The binder covers a largely polar surface on a CZB domain-containing protein from Campylobacter, made up of a long loop and the helices beside it. The binder is a nanobody, and the target sequence may represent a single domain of the full protein.

Target: MAKLDHVAFKVNGYKEIFAKSGKQLADHLNCRLGKWYLGAGKERFGQNKNFSKINTPHQIIHENMNSAISIAHSEDIKLEETQNKIFEKCQTAENTSLQLFDVFKDMIEEQQKQS

Starting nanobody: QVQLVESGGGLVQAGGSLRLSCAASGSIGSNNSMGWYRQAPGKQRELVATIIINGIASYADSVKGRFTISRDNAKNTVYLQMNSLKPEDTAVYYCRHAEFDGEIATPYWGQGTQVTVSS

In silico complex, binder last:
């Protein structure tokens, strides 16, 4: 569920890095995971102590991927310094994605203790 | 196309307040976000605050409790109330309007307005 949506998000981000479209990914509160977080997720997990921990890493992932896209659209991607900036943003997004998966794991484990 | 007009920047003493405004015009859709980013000299542009069309806001940790974002959907205008300003808040502040089509956004940016906080 959330892992598949997150993979699709990253694939779209990498696609946009190489496209000269001028477009970005949706903000973290307006993506599929964000809408879940504000709606059905909050209804189901809002009392779970780990639920609120989703927001910050989710925001960081979106902002770093959109920063990478912005750099790729505004600078010459053949330059090594531009490539390094893009790589750094993507690496931050991927590392933060691992943190987000840990939050989901903890949240699900906490929820199972309550059932 | 969306055009953005920013106002409200300036020079203020530390501890003071400023209120930024940004009005959007043009082809405004029914699903969008507005927000503020800032860029200090020698640094990369960073998110300050965003607000989606139903009024839910998100903030950078560095401004939580001091800054408040709001929007008036009838005027397509976003506001940033900046209180307890610190010298570290000195930057060019950019309005951003993003039109959503599913998981993809088309961003529009304002020209930027300077905020300078003196110690």
């Amino acid at each position: 569920m959330a892992k598949l949506d997150h993979v699709a998000f990253k694939v779209n981000g990498y696609k946009e890095i190489f496209a000269k479209s001028g477009k970005q990914l949706a903000d973290h509160l307006n993506c599929r995971l964000g809408k879940w977080y504000l709606g059905a997720g909050k209804e189901r997990f809002g009392q779970n102590k780990n639920f609120s921990k989703i927001n910050t890493p989710h925001q960081i992932i979106h902002e770093n991927m959109n920063s990478a896209i912005s750099i790729a659209h505004s600078e010459d991607i053949k330059l090594e310094e531009t490539q390094n900036k893009i790589f750094e943003k993507c690496q931050t997004a991927e590392n933060t994605s691992l943190q987000l998966f840990d939050v989901f794991k903890d949240m699900i484990e906490e929820q199972q203790k309550q059932s | 196309q969306v055009q953005l007009v920013e106002s409200g920047g300036g020079l203020v003493q530390a501890g003071g307040s400023l209120r930024l405004s940004c009005a959007a015009s043009g082809s405004i859709g029914s699903n969008n976000s507005m927000g503020w980013y800032r860029q200090a000299p020698g640094k990369q542009r960073e998110l300050v605050a965003t607000i989606i069309i139903n009024g839910i806001a998100s903030y950078a940790d560095s401004v939580k409790g001091r800054f408040t974002i709001s929007r008036d959907n009838a005027k397509n205008t976003v506001y940033l109330q900046m209180n307890s300003l610190k010298p570290e808040d000195t930057a060019v502040y950019y309005c951003r309007h993003a039109e959503f089509d599913g998981e993809i956004a088309t961003p529009y940016w304002g020209q930027g307005t300077q905020v300078t906080v003196s110690s």

Residues are numbered sequentially along each chain, not by an antibody scheme. Every structure and outcome here comes from computation, and none has been measured in an experiment.

At the start, the binder's CDR3 runs along the target from K23 to R32, and CDR1 reaches target D27. CDR2 meets target L29, L38 and Q59, while the framework contacts target Q59, E63 and K89. Each mutant makes one swap in the baseline, the best binder so far, and is compared with it.

## E103M in CDR3

Should E103M be adopted, the target is predicted to be held more weakly. Binder E103 pairs its backbone with that of target A26, lies against C31 and R32, and hydrogen-bonds to the R32 backbone. Methionine has similar reach but no carboxylate, so lost polar bonding may be the cost. The mutant cannot be placed reliably enough to check, and the swap is dropped.

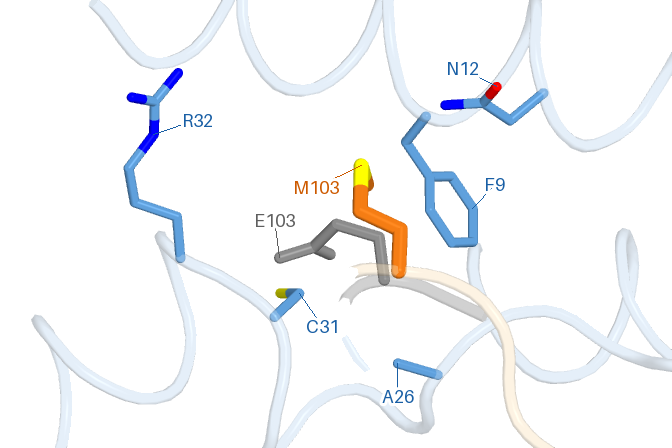
E103M near target F9, N12, A26, C31 and R32, with the old side chain gray, the new one orange and target residues blue. Dashes in these pictures mark polar contacts in a single prediction; the text goes by what most predictions agree on, which may be fewer bonds.

## F100Y in CDR3

It would seem that F100Y leaves predicted affinity lower. Binder F100 rests against target A26, D27 and N30. Tyrosine adds a hydroxyl to an already large ring, which the loop may have no room for, though the mutant's position on the target is uncertain. The starting design remains the baseline.

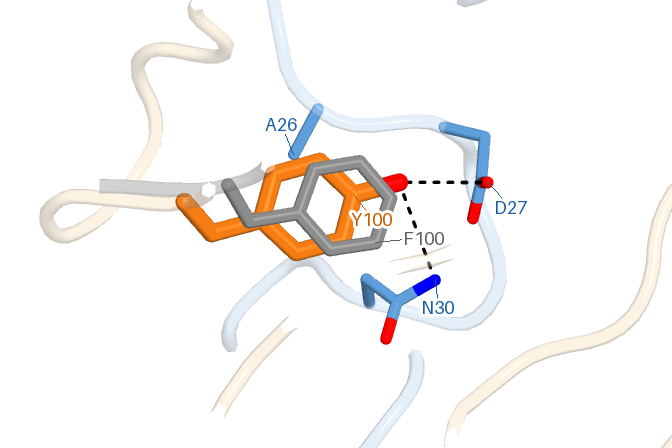
F100Y beside target A26, D27 and N30.

## S58D in CDR2

With S58D, binding is expected to increase over the baseline. Serine hydrogen-bonds to target Q59, whereas aspartate bonds to H28, N55 and Q59 and sits against H28. The backbone of binder Y59 also gains a hydrogen bond to target Q59. The carboxylate appears to suit this cluster of hydrogen-bond donors, linking the target's loop and helix. S58D is carried forward.

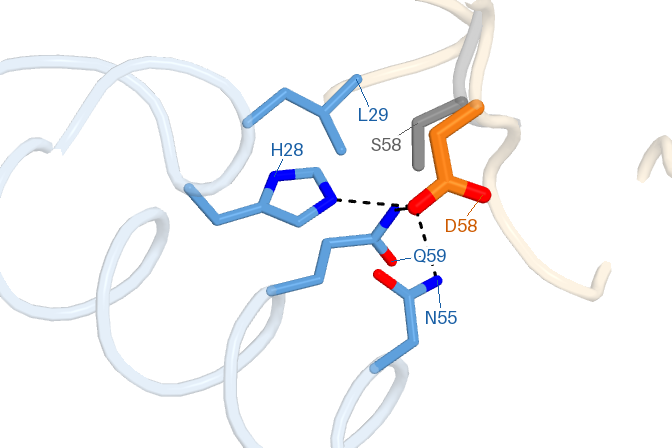
S58D among target H28, L29, N55 and Q59.

## M34R in CDR1

Set against the new baseline, M34R is computed to be far worse. Binder M34 has no consistent contact with the target, and the mutant yields no trustworthy complex. This position usually points into a nanobody's core, so a buried charge may disturb the fold that supports the binding loops. Methionine stays.

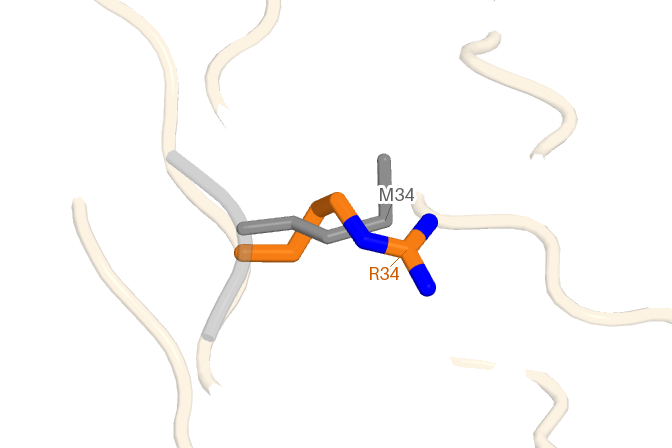
M34R, with no target residue close enough to be drawn.

## F100I in CDR3

Should F100I be adopted, the target is predicted to be held far more tightly. Isoleucine keeps the contacts with target A26 and N30 and gives up the one with D27. No added contact explains the gain, but a smaller side chain may fit this loop more comfortably than a six-membered ring, in keeping with the tyrosine result. The baseline becomes S58D+F100I.

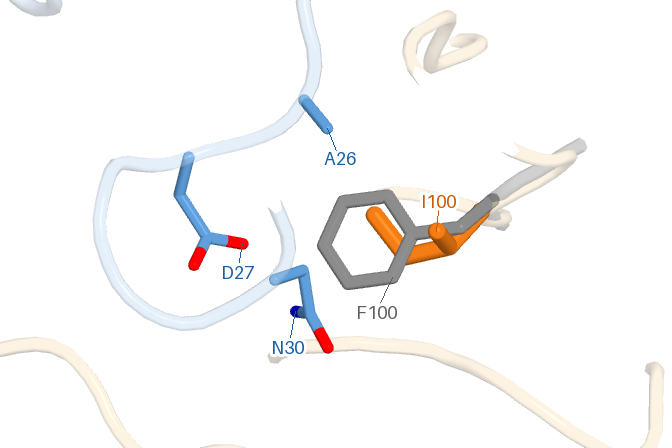
F100I next to target A26, D27 and N30.

## I100N in CDR3

It appears that I100N leaves predicted affinity about where it was. Asparagine stays against target N30 but loses A26. Binder S33 gains a hydrogen bond to target N30, while the bonds from binder Q44 to target K89 and from binder R96 to target Q24 disappear. Position 100 does not seem to require a hydrophobic residue. With no advantage to the swap, isoleucine stays.

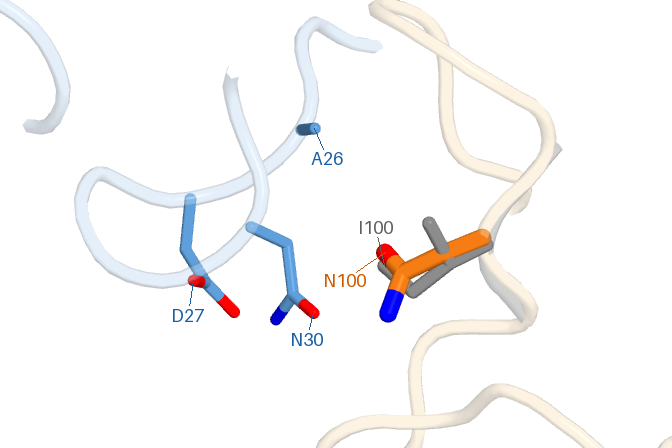
I100N with target A26, D27 and N30.

## I100H in CDR3

Once I100H is made, binding is expected to stay roughly level with the baseline. Histidine touches target A26 and N30 as isoleucine does, and adds a hydrogen bond to the D27 backbone without net benefit. Three chemically different residues, all smaller than phenylalanine, perform alike, suggesting that size matters more here than polarity. Isoleucine is retained.

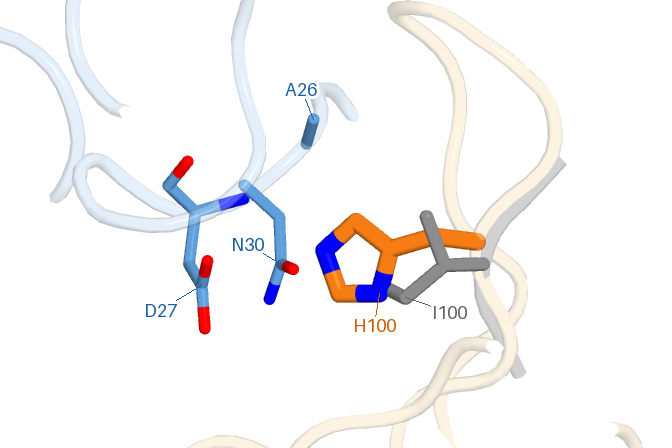
I100H alongside target A26, D27 and N30.

## A105L in CDR3

Compared with the baseline, A105L is predicted to be much worse. Binder A105 makes a backbone-to-backbone hydrogen bond with target Q24, which brings the two chains close. Leucine may be too bulky for that spacing, although there is no dependable structure of the mutant complex to show a clash. Alanine stays.

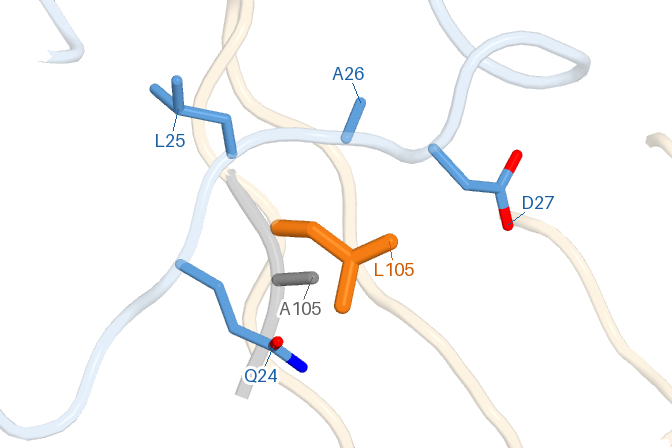
A105L by target Q24, L25, A26 and D27.

## R96H in CDR3

Should R96H be adopted, the target is predicted to be held about equally tightly. Binder R96 hydrogen-bonds to target Q24, and its initial salt bridge to target D27 is already absent from the baseline. Histidine only grazes Q24, and binder D58 and Y59 lose their bonds to target Q59. These bonds seem dispensable in this mutant, but the swap is not kept.

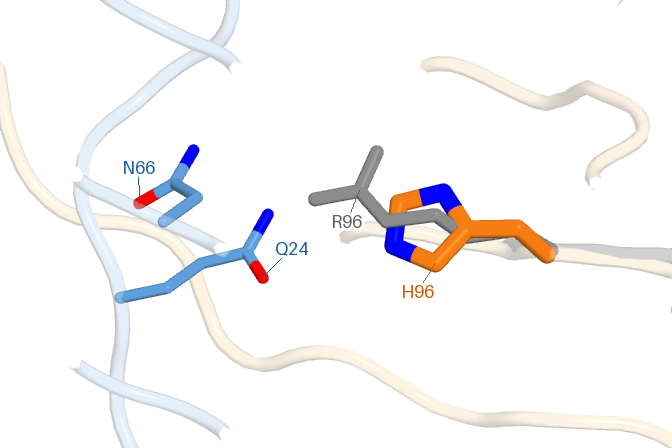
R96H near target Q24 and N66.

## A105V in CDR3

It would seem that A105V leaves modelled affinity far lower. The mutant has no well-defined placement, so the fate of the backbone bond to target Q24 is unknown. Valine is smaller than leucine but branches right beside the backbone. Both results suggest that there is little room beyond the methyl group of alanine, which remains.

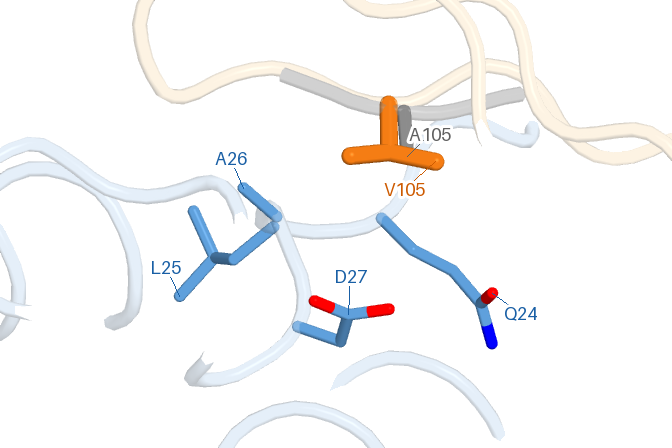
A105V beside target Q24, L25, A26 and D27.

## D58G in CDR2

With D58G, binding is expected to fall far below the baseline. Glycine loses aspartate's hydrogen bonds to target H28, N55 and Q59 and merely brushes L29 and Q59. Binder R96 also loses its bond to target Q24. The missing polar network is the likely cause, perhaps compounded by a more flexible backbone. The swap is discarded.

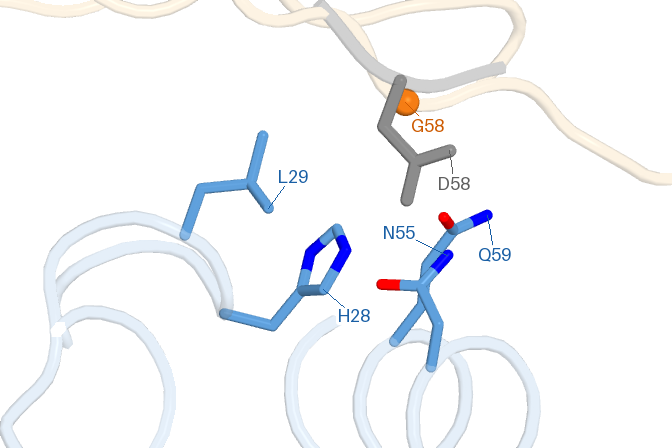
D58G among target H28, L29, N55 and Q59.

## D58L in CDR2

Against the baseline, D58L comes out far worse in the prediction. Leucine branches like aspartate, but its side chain cannot hydrogen-bond, and it makes only glancing contact with target H28, L29, N55 and Q59. Binder Y37 and Q44 also lose their contacts with target E63 and K89, respectively. Shape alone appears insufficient, and aspartate stays.

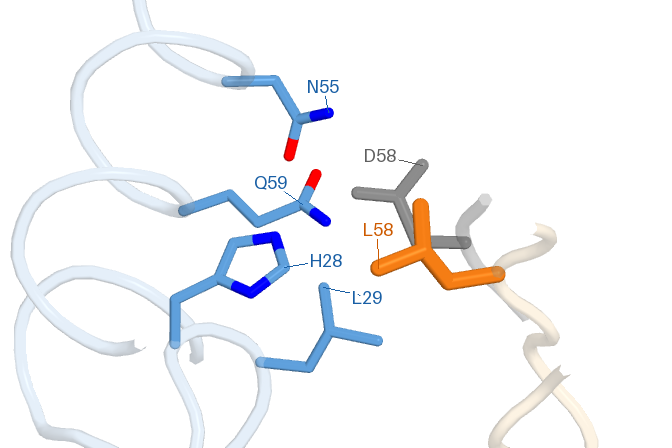
D58L with target H28, L29, N55 and Q59.

## A57F in CDR2

Should A57F be adopted, the predicted hold on the target is far weaker. Alanine lightly touches target L29, while phenylalanine finds no lasting partner. Elsewhere, binder I52 gains a backbone hydrogen bond to target N30, and binder E103 and I104 meet target F9 and N12, respectively. However, binder S33 loses its bond to target D27, and binder Y37 loses target E63. The ring may push the nanobody into a less favorable seating. Alanine is kept.

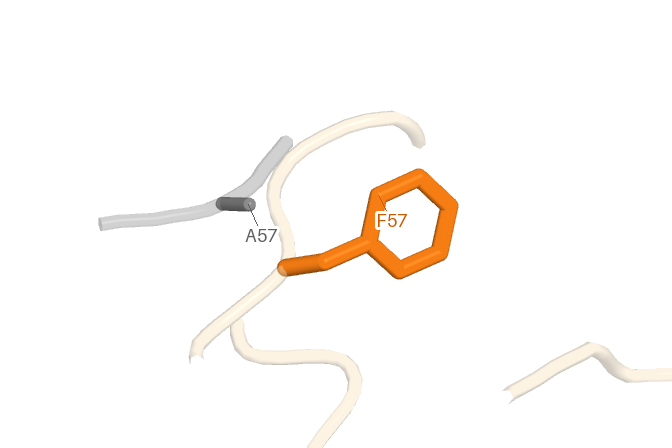
A57F, with no target residue near enough to appear.

## D58S in CDR2

It appears that D58S leaves computed affinity lower. Serine bonds to target N55 and Q59 but no longer engages H28, and the binder Y59 backbone loses its bond to target Q59. Keeping part of the network may explain why the loss is milder than with glycine or leucine. This reversion shows that aspartate is still favored with I100 present, so it stays.

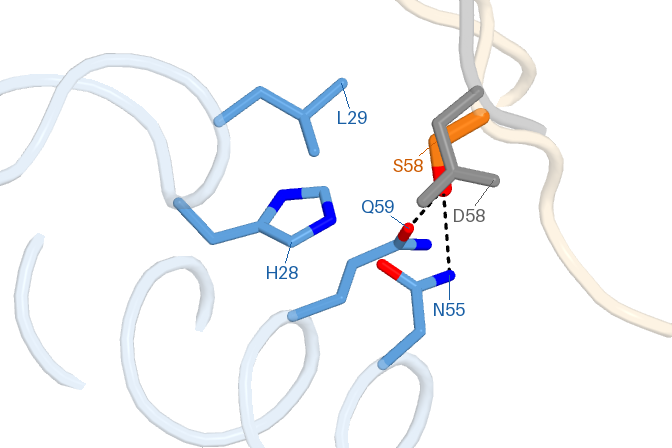
D58S near target H28, L29, N55 and Q59.

## D58E in CDR2

Once D58E is made, binding is expected to drop sharply from the baseline. Glutamate keeps the charge and the bonds to target H28 and N55, but loses the Q59 bond and leans on L29 instead of H28. Binder Y37 and Q44 lose their hold on target E63 and K89. The extra methylene probably shifts the binder enough to disturb these framework contacts. The baseline keeps aspartate.

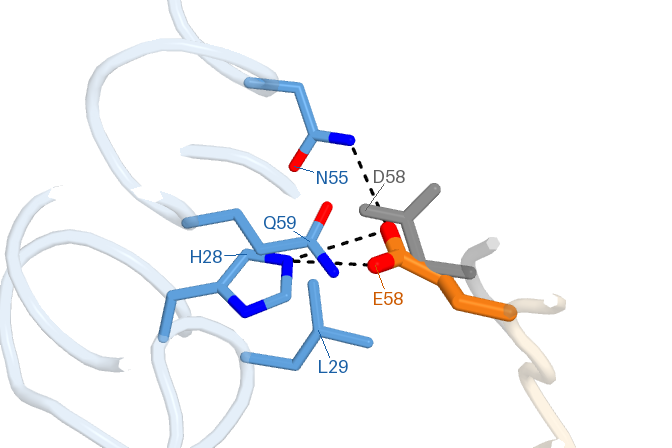
D58E beside target H28, L29, N55 and Q59.

## E103I in CDR3

Relative to the baseline, E103I is predicted to be far worse. Isoleucine preserves the backbone pairing with target A26 and touches N12, but loses the contacts with C31 and R32, including the hydrogen bond to the R32 backbone. Together with methionine, it suggests that a hydrophobic side chain cannot replace glutamate's reach and polar tip. Glutamate stays.

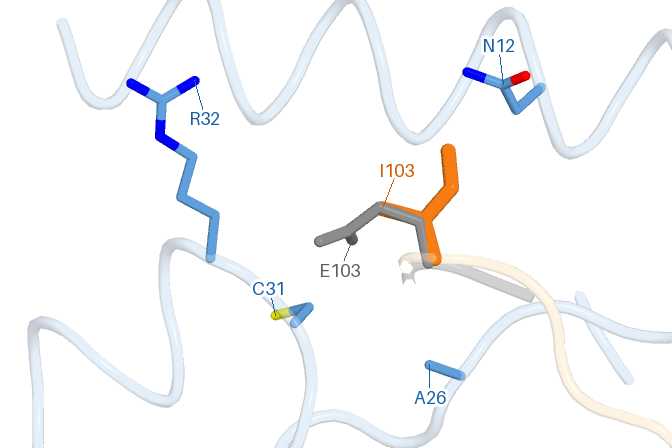
E103I with target N12, A26, C31 and R32.

## R96Q in CDR3

Should R96Q be adopted, the target is expected to be held about as tightly as before. Arginine's hydrogen bond to target Q24 gives way to a marginal contact, and binder D58 loses its bond to target Q59. As with histidine, arginine's length and charge seem unnecessary here. The baseline is unchanged.

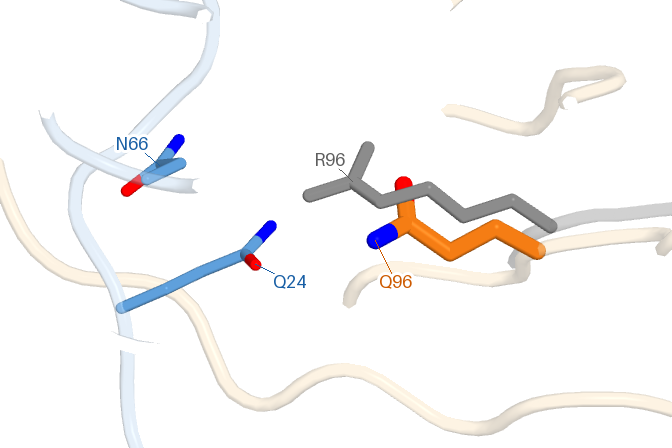
R96Q next to target Q24 and N66.

## I52L in CDR2

It would seem that I52L leaves predicted affinity lower. Both side chains rest on target L29, so the contacts do not explain the difference. Isoleucine's branching may give a better fit or a steadier CDR2, and it is retained.

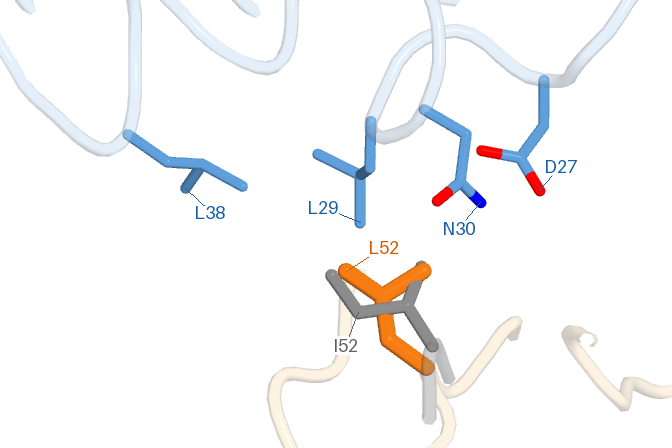
I52L among target D27, L29, N30 and L38.

## I104P in CDR3

With I104P, binding is expected to decrease greatly from the baseline. Binder I104 lies against target E16 and K23, between the two binder residues that pair with the target's backbone. Proline could remove those side-chain contacts and bend the paired segment, but the mutant's placement is too uncertain to confirm this. The swap is dropped.

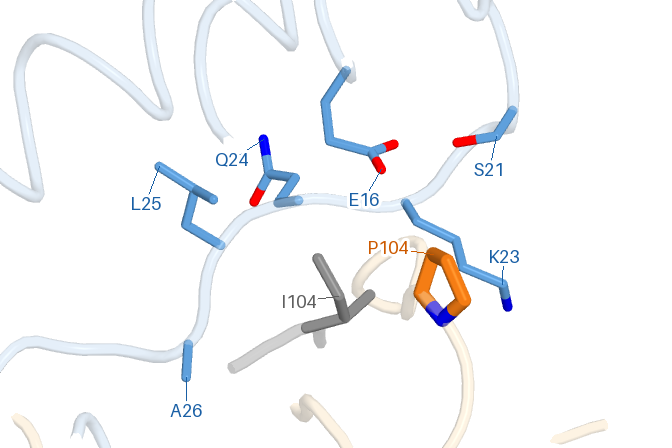
I104P laid onto the baseline's pose, with target E16, S21, K23, Q24, L25 and A26.

## The design and its interface

The best design overall is S58D+F100I. It is predicted to be far better than the starting nanobody, with moderate confidence in the modelled interface.

Final nanobody: QVQLVESGGGLVQAGGSLRLSCAASGSIGSNNSMGWYRQAPGKQRELVATIIINGIADYADSVKGRFTISRDNAKNTVYLQMNSLKPEDTAVYYCRHAEIDGEIATPYWGQGTQVTVSS

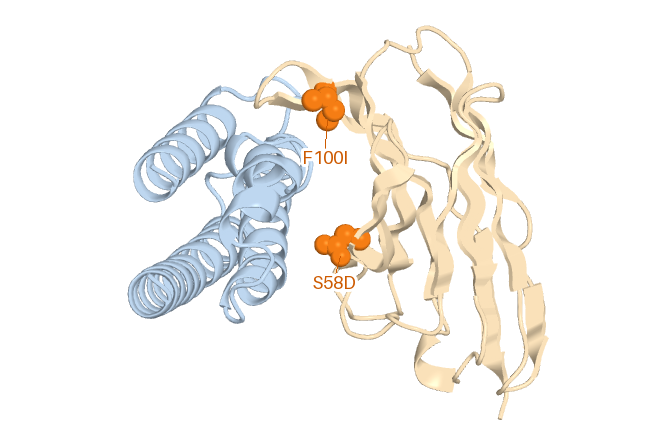
The whole final complex, with the target pale blue, the binder pale orange and the side chains changed by S58D+F100I as orange spheres.

The predictions favor a short carboxylate at binder position 58, facing target H28, N55 and Q59. Serine is a partial substitute, while glycine, leucine and even glutamate fare much worse, so both length and hydrogen bonding appear to matter. Nearby, isoleucine is preferred to leucine at 52, over target L29.

In CDR3, they favor preserving the backbone pairing of binder E103 and A105 with target A26 and Q24. That means keeping glutamate rather than a hydrophobic residue at 103, isoleucine rather than proline at 104, and alanine rather than a branched residue at 105. Position 100 suits a moderately sized side chain against target N30: isoleucine, asparagine and histidine all serve, while phenylalanine and tyrosine are disfavored. Position 96 is tolerant, accepting histidine or glutamine in place of arginine.

The predictions also argue against arginine at binder position 34 and a bulky ring at 57, although neither site has much direct contact with the target. The framework contact between binder Y37 and target E63 is never tested alone, but it disappears in several of the poorest mutants and looks worth preserving.